# A nanobody against a bacterial toxin

A methionine projects from a helix of this bacterial toxin, beside strands that carry both nonpolar and charged side chains. That surface is the site for a nanobody. All structures and binding effects here are computed, not measured, and may be mistaken.

Target: MNIVFDELKNRKLKKERNVTFEMVIEKMAKGEILLDFEHPNKEKYPNQRIMVIELNGYPCCVPYIQTNDEIVLKTIFPDRRFKKLLKKGDKP

Starting nanobody: QVQLVESGGGLVQAGGSLRLSCAASGYTSRINSMGWFRQAPGKEREGVAAMLLIFDRALYADSVKGRFTISRDKGKNTVYLQMDSLKPEDTATYYCAAGTSFSRFKNYNHWGQGTQVTVSS

Computed backbone of the complex, before any changes:
Amino acid sequence: MNIVFDELKNRKLKKERNVTFEMVIEKMAKGEILLDFEHPNKEKYPNQRIMVIELNGYPCCVPYIQTNDEIVLKTIFPDRRFKKLLKKGDKP
Amino acid sequence: QVQLVESGGGLVQAGGSLRLSCAASGYTSRINSMGWFRQAPGKEREGVAAMLLIFDRALYADSVKGRFTISRDKGKNTVYLQMDSLKPEDTATYYCAAGTSFSRFKNYNHWGQGTQVTVSS
């Protein structure tokens, strides 16, 4: 099973948001995922899930699709709704 | 549906060893992690060891590091917990769990029935 992403999107994320899909993959490999849930809009995104991870000290959502052969990372965006999941006083 | 079948529990003297196994069956293509949890009477269920299947990566609770080893059959959704140097405080019901997420000891949505491990002093 492979983890894949759009390279142009990744470069844009690095330039505009200082995050990359490689950072996401490192968190996944360490099991450092705060939440993982089905996309709430199942009609528009029927097979999409969202991971919540801490990147650069801030909670970020990472929408993804999993097929039998691949995990496709779609984007990364900060989301203040998940700030309570970060450890108080232990933030990196 | 995913079903988890545990085996290998029992009674053992302190210092001894046991090996637990857990086989997953059904629609297992979306299982990304499998692991072991335990619960002693009057205590909360706690994570013991987990395998992140894509990364072939083992994660352990601090209380079992160096004594317990999680492993799996390559190409199968079967995991094993080798428990060495067992202590009376390891006495608990041990549960196999599986999840679609990559969380360390969180967001497991499939659970076995549990197998009893009793360590006598």

Numbering runs sequentially along each chain, not by an antibody scheme. Every mutation is in the nanobody and is made on the baseline, the best design so far.

## CDR3 and the target's nonpolar patch

The first design has tyrosine in place of Thr100, which grazes target Gln66, and arginine in place of Phe102, which rests on target Met28 and Ile71. Judged against the baseline, the pair confers diminished predicted binding. No reliable pose emerges. A charge probably suits this greasy patch poorly, though the two effects are not separated.

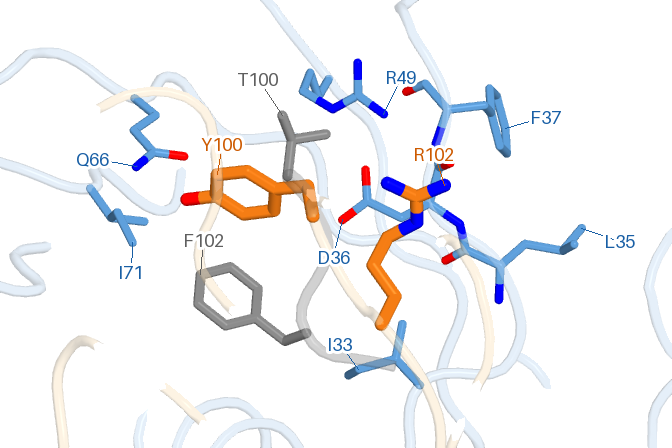
Arg102 and Tyr100, laid onto the earlier pose near target Asp36, Arg49 and Ile71, with old side chains gray, new ones orange and target residues blue. In every panel, a dashed line is a polar contact in that particular model; the discussion ignores those that don't recur across predictions.

Next comes methionine alone in place of Phe102, over the same patch. As a variant of the baseline, this is a weaker predicted binder. Its placement is uncertain, suggesting that a flexible nonpolar chain cannot stand in for the flat ring.

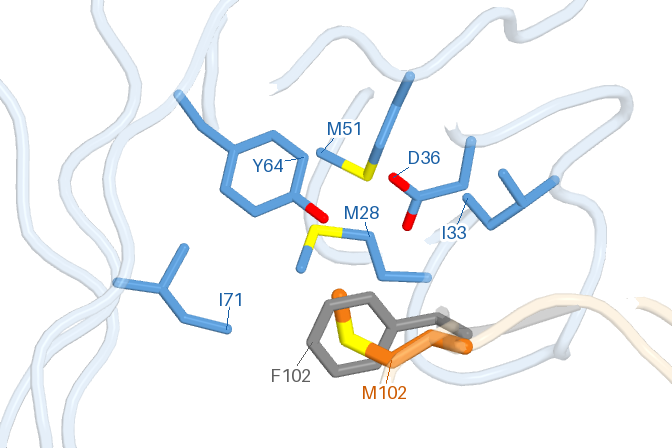
Methionine in place of Phe102, near target Met28, Tyr64 and Ile71.

Glutamine goes in place of Ser101, which lies against target Asp36, and lysine in place of Ser103, which hydrogen-bonds to the backbone of target Ile33. Adding these should make binding about the same, so the baseline stays. Lys103 keeps the bond, but Gln101 finds no lasting partner. Phe102 gains target Ile33 while Arg104 loses target Gly31, perhaps an even trade.

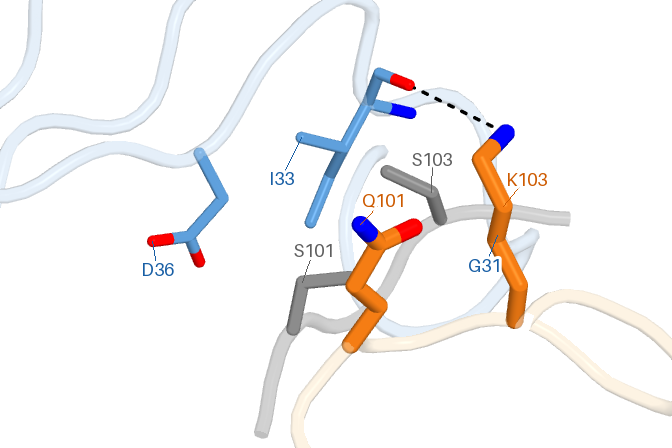
Gln101 and Lys103, near target Gly31, Ile33 and Asp36.

## The helix face and the flanking loops

Phenylalanine goes in place of Leu52, which touches target Ala29, and leucine in place of Phe55, which covers target Ile3, Ile25, Met28 and Ala29. This swap, applied to the baseline, yields a looser predicted binder. The pose is unresolved; shape may matter here as well as hydrophobicity.

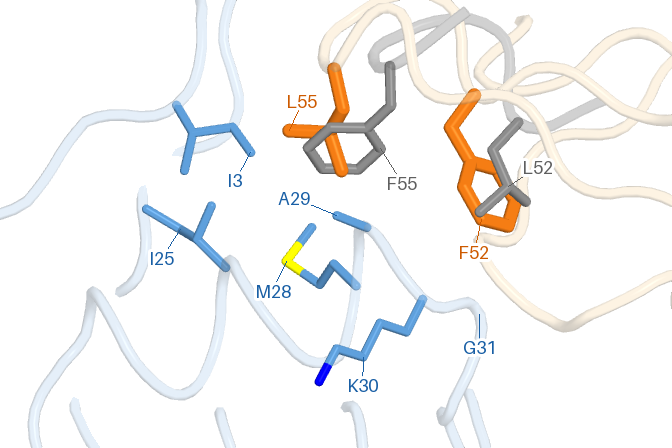
Phe52 and Leu55, near target Ile3, Ile25, Met28 and Ala29.

The next design has glycine in place of Thr100, at the edge of target Gln66, and isoleucine in place of Ser101, against target Asp36. Predicted affinity after these mutations is reduced. No dependable pose results. Glycine could loosen the loop, and isoleucine offers a carboxylate no hydrogen bond.

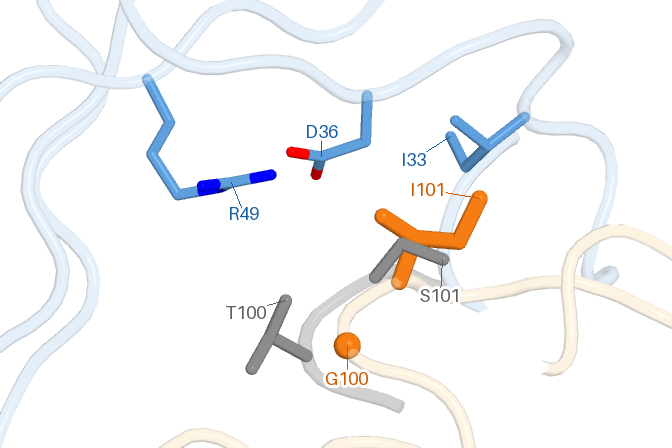
Gly100 and Ile101, near target Ile33, Asp36 and Arg49.

Asparagine goes in place of Ser29, which hydrogen-bonds to target Asn68, and tyrosine in place of Phe55, on the nonpolar helix face. Judged against the baseline, they confer diminished binding in the model. The docking is uncertain. Burying a hydroxyl may be costly, but Asn29 could also be responsible.

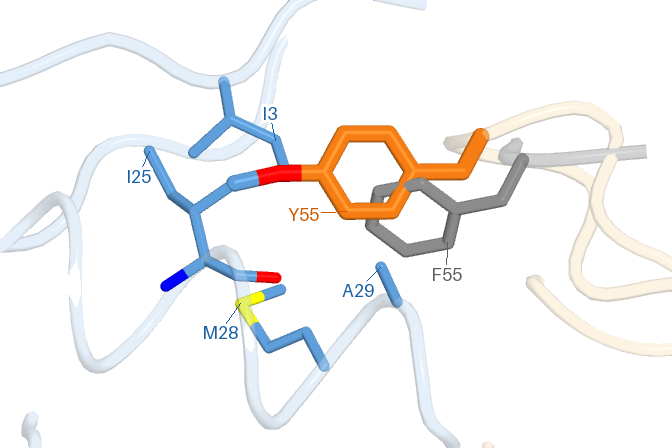
Tyrosine in place of Phe55, near target Ile3, Ile25, Met28 and Ala29.

Serine goes in place of Gly99, which makes no lasting target contact. This variant is predicted to be a much stronger binder and becomes the baseline. Ser99 also stays clear of the target, but Ser101 gains a hydrogen bond to target Asp36 while Ser103 loses its bond to target Ile33. Serine plausibly restricts CDR3 to a favorable shape.

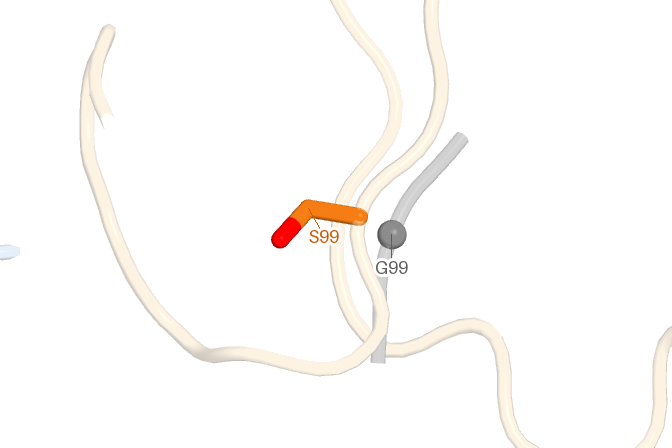
Serine in place of Gly99, with no target residue close enough to draw.

Glutamate goes in place of Arg57, which in this baseline hydrogen-bonds to the backbone of target Ala29. Adding it should make binding much weaker. Glu57 only brushes Ala29, although nanobody Ala61 and Phe105 now reach target Pro92. A carboxylate cannot donate to a backbone carbonyl as arginine can, which likely explains the loss.

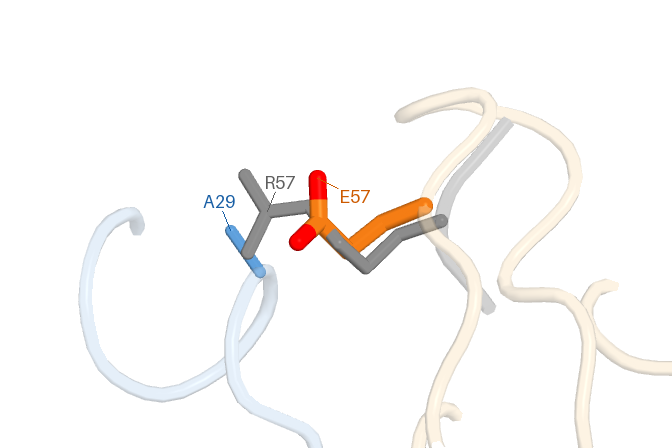
Glutamate in place of Arg57, beside target Ala29.

## The two sides of CDR3 and the edge of CDR2

Lysine goes in place of Arg104, which lies against target Gly31, bonds to it backbone to backbone and forms a salt bridge with target Asp90. Tyrosine goes in place of Phe105, which also touches Asp90. Together they yield a looser predicted binder. Only the backbone bond survives, and Tyr105 has no steady partner; neither mutation can be singled out.

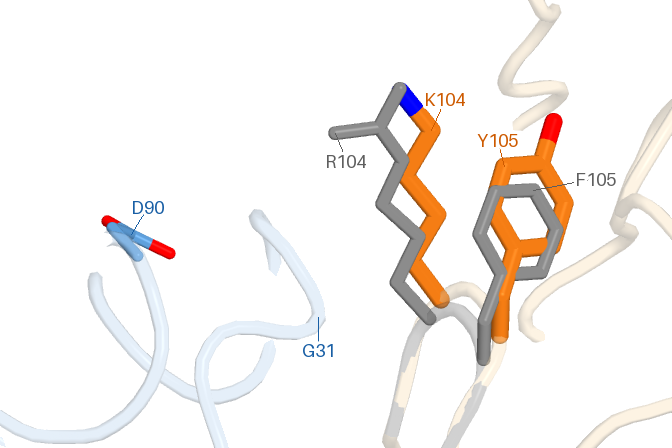
Lys104 and Tyr105, near target Gly31 and Asp90.

Leucine goes in place of both Arg57, bonded to target Ala29, and Thr100, now skimming target Arg49 and Tyr64. Predicted affinity after this pair is sharply reduced. No pose is trustworthy. Like glutamate, leucine at 57 lacks a side-chain donor, a plausible common cause.

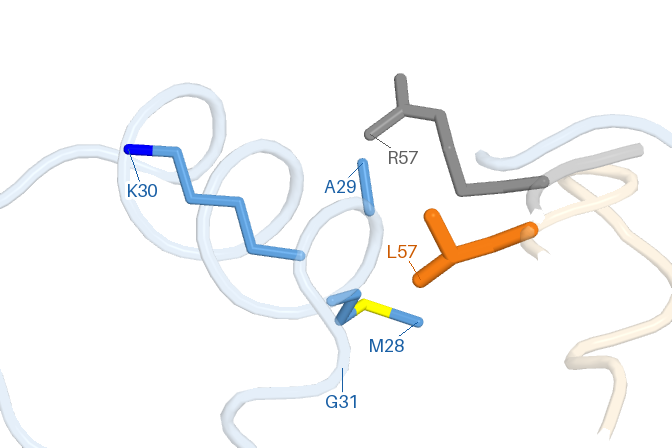
Leucine in place of Arg57, near target Met28, Ala29, Lys30 and Gly31.

Leucine goes in place of Phe55, which sits on target Ile3, Met28 and Ala29, and glutamine in place of Leu59, which grazes target Lys30 and Gly31. Judged against the baseline, they confer greatly diminished predicted binding. The complex is poorly defined. Losing the broad ring is the likelier cause, though Phe55 is never changed alone.

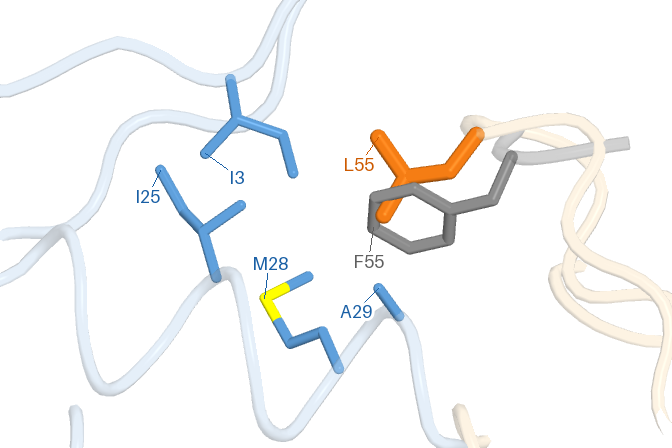
Leucine in place of Phe55, near target Ile3, Ile25, Met28 and Ala29.

Tyrosine goes in place of Thr100, with its light touch on target Arg49 and Tyr64, and aspartate in place of Asn109, which has no steady contact. This variant is a stronger predicted binder and becomes the baseline. Tyr100 settles against Arg49, Asp109 remains unengaged, and Arg104 loses its packing with target Gly31. The larger side chain may help by covering Arg49, but the credit belongs to the pair.

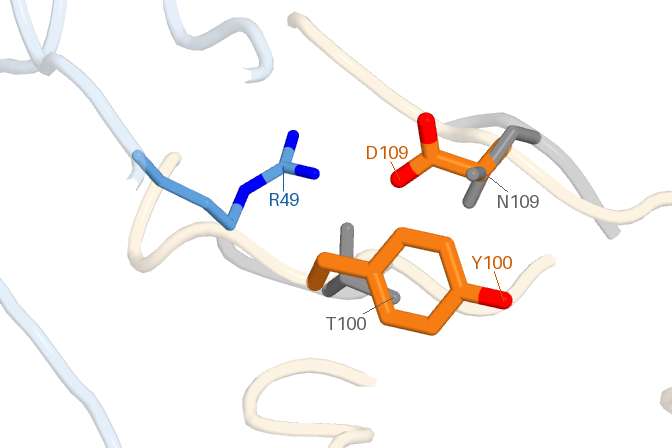
Tyr100 and Asp109, with target Arg49.

Leucine goes in place of Tyr100, against target Arg49, and lysine in place of Arg104, backbone-bonded to target Gly31. Adding these should make binding tighter, and both are carried forward. Leu100 still meets Arg49, so a ring seems unnecessary there. Lys104 keeps the bond and restores packing with Gly31, perhaps because its slimmer tip fits more easily.

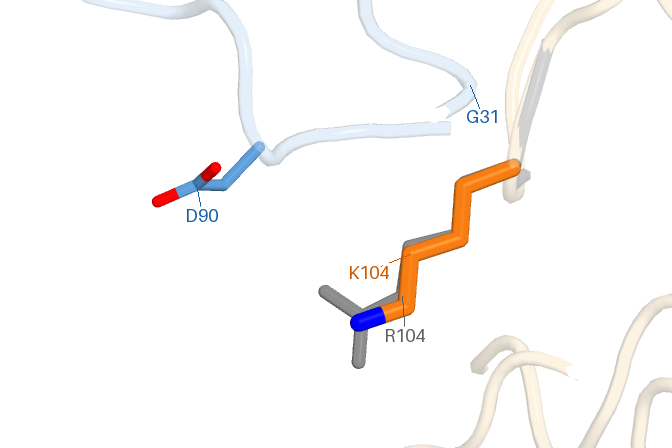
Lysine in place of Arg104, near target Gly31 and Asp90.

## The target's Asp36 strand and neighboring loops

Glycine goes in place of Ser101, which touches and hydrogen-bonds to target Asp36. Glutamine goes in place of Asn107, which contacts target Leu35 and bonds to the Asp36 backbone. These mutations yield a far looser predicted binder. Gln107 keeps both interactions and adds packing with Asp36, but Gly101 hardly reaches it. Nanobody Ser29 regains target Asn68, and Leu52 loses target Gly31. The missing hydroxyl is the likelier cause.

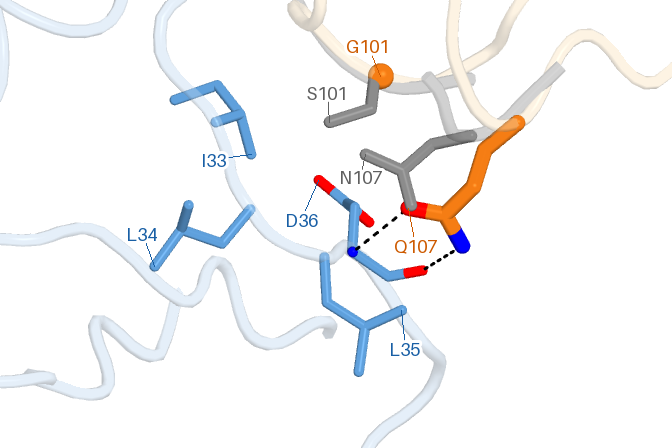
Gly101 and Gln107, near target Leu35 and Asp36.

Arginine goes in place of Lys104, against target Gly31, and glutamate in place of Lys106, which hydrogen-bonds to the backbone of target Gly89. Predicted affinity after these mutations is reduced. Arg104 retains only the backbone bond, Glu106 disengages, and Asn107 loses its bond to target Asp36. Repulsion from target Asp90 may contribute.

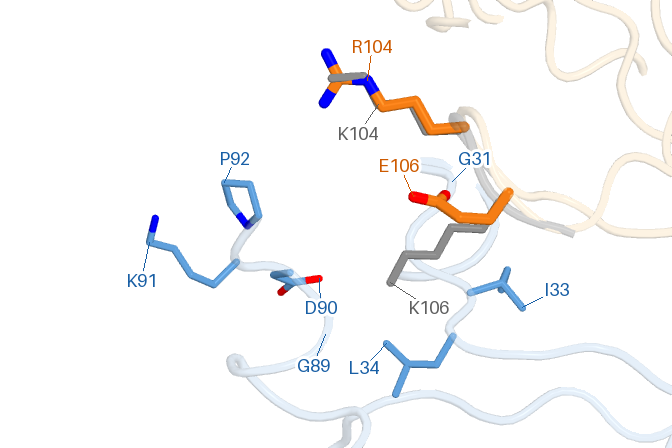
Arg104 and Glu106, near target Gly31, Gly89 and Asp90.

Aspartate goes in place of Ser29, which now skims target Gln66, and tyrosine in place of Leu52, which sits on target Ala29 and Gly31. Judged against the baseline, they confer much poorer predicted binding. The nanobody shifts: Asp29 meets target Asn68, and Tyr52 lies on target Gly31 and Ile33. Arg57 and Phe102 gain contacts, but Leu100 leaves target Arg49, and Ser101 and Lys104 lose their hydrogen bonds. A ring at 52 may be too bulky.

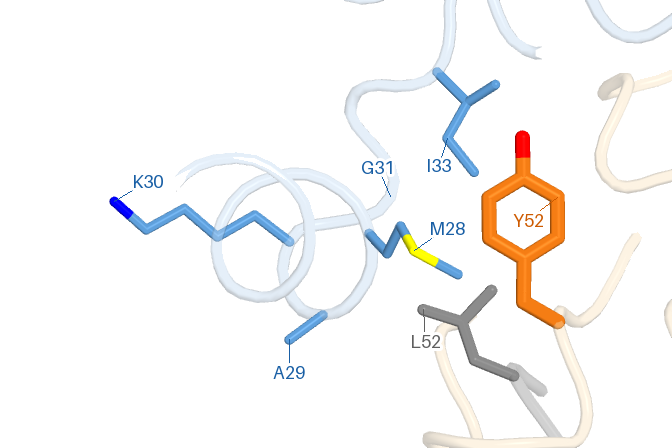
Tyrosine in place of Leu52, near target Ala29, Gly31 and Ile33.

Now arginine alone goes in place of Lys104, which touches and bonds to target Gly31. This variant is a weaker predicted binder. Arg104 keeps both interactions and adds a salt bridge to target Asp90, so the contacts do not explain the result. Lysine is nonetheless preferred in this background.

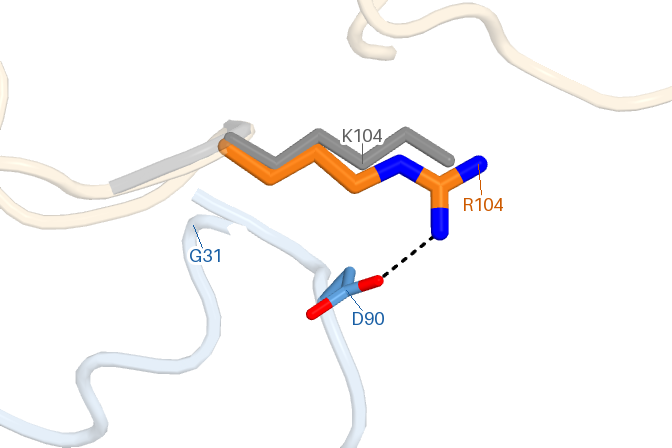
Arginine in place of Lys104, near target Gly31 and Asp90.

Serine goes in place of Lys106, bonded to the backbone of target Gly89. Adding it should make binding essentially no different, and lysine stays. Ser106 bonds to the backbone of target Ile33 instead, suggesting that a polar partner matters more here than positive charge.

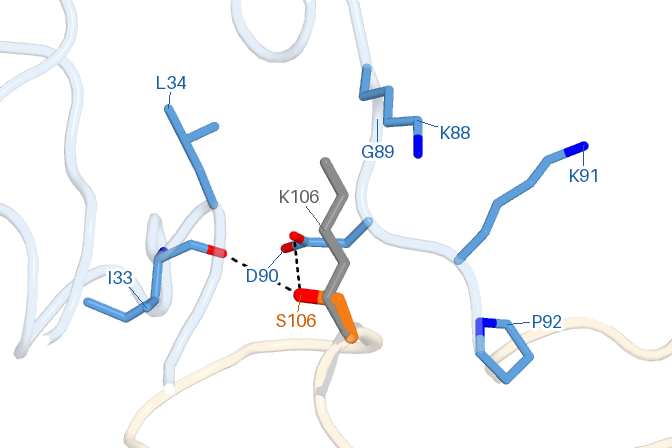
Serine in place of Lys106, near target Ile33 and Gly89.

Leucine goes in place of Phe102, which now spans target Met28, Met51, Tyr64 and Ile71. This mutation yields a far looser predicted binder. Leu102 reaches only Met28, while nanobody Arg30 loses packing with target Gln66 and Asn107 loses its bond to target Asp36. The ring apparently fills this pocket and steadies contacts around it.

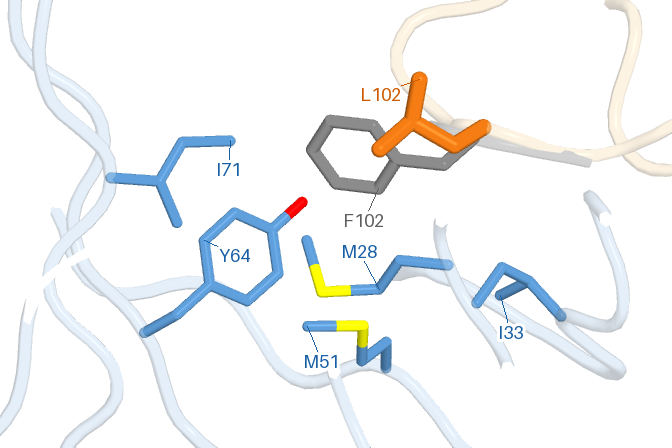
Leucine in place of Phe102, near target Met28, Met51, Tyr64 and Ile71.

## The whole interface

The best design carries Ser99, Leu100, Lys104 and Asp109. It is predicted to bind far better than the starting nanobody, with a confidently modelled interface.

Final nanobody: QVQLVESGGGLVQAGGSLRLSCAASGYTSRINSMGWFRQAPGKEREGVAAMLLIFDRALYADSVKGRFTISRDKGKNTVYLQMDSLKPEDTATYYCAASLSFSKFKNYDHWGQGTQVTVSS

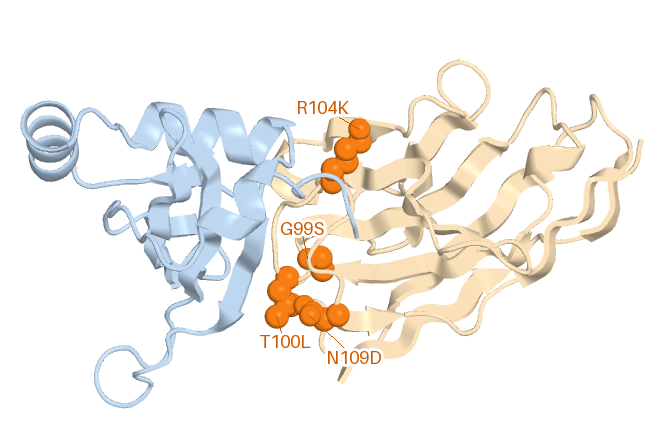
The final complex, with the target pale blue, the nanobody pale orange and side chains that differ from the start as orange spheres.

The predictions favor a nonpolar core around target Met28. Nanobody Phe102 fills the pocket formed with target Met51, Tyr64 and Ile71, while Phe55, Ile54 and a compact Leu52 cover the helix face and the surface near target Ile3.

Around that core, they favor hydrogen bonds: Arg57 to the target's Ala29 backbone, Ser101 and Asn107 to target Asp36, and Lys104 to the target's Gly31 backbone. Nanobody Arg30 and Asn32 also bond to target Gln66, though neither is varied. Serine is preferred to glycine at 99, leucine suits 100 beside target Arg49, and 106 accepts lysine or serine.

The predictions argue against replacing Phe102, putting an acid at 57, or choosing arginine at 104 for its salt bridge. On the weaker evidence of paired mutations, they also discourage replacing Phe55, a ring at 52, glycine or isoleucine at 101, and an acid at 106.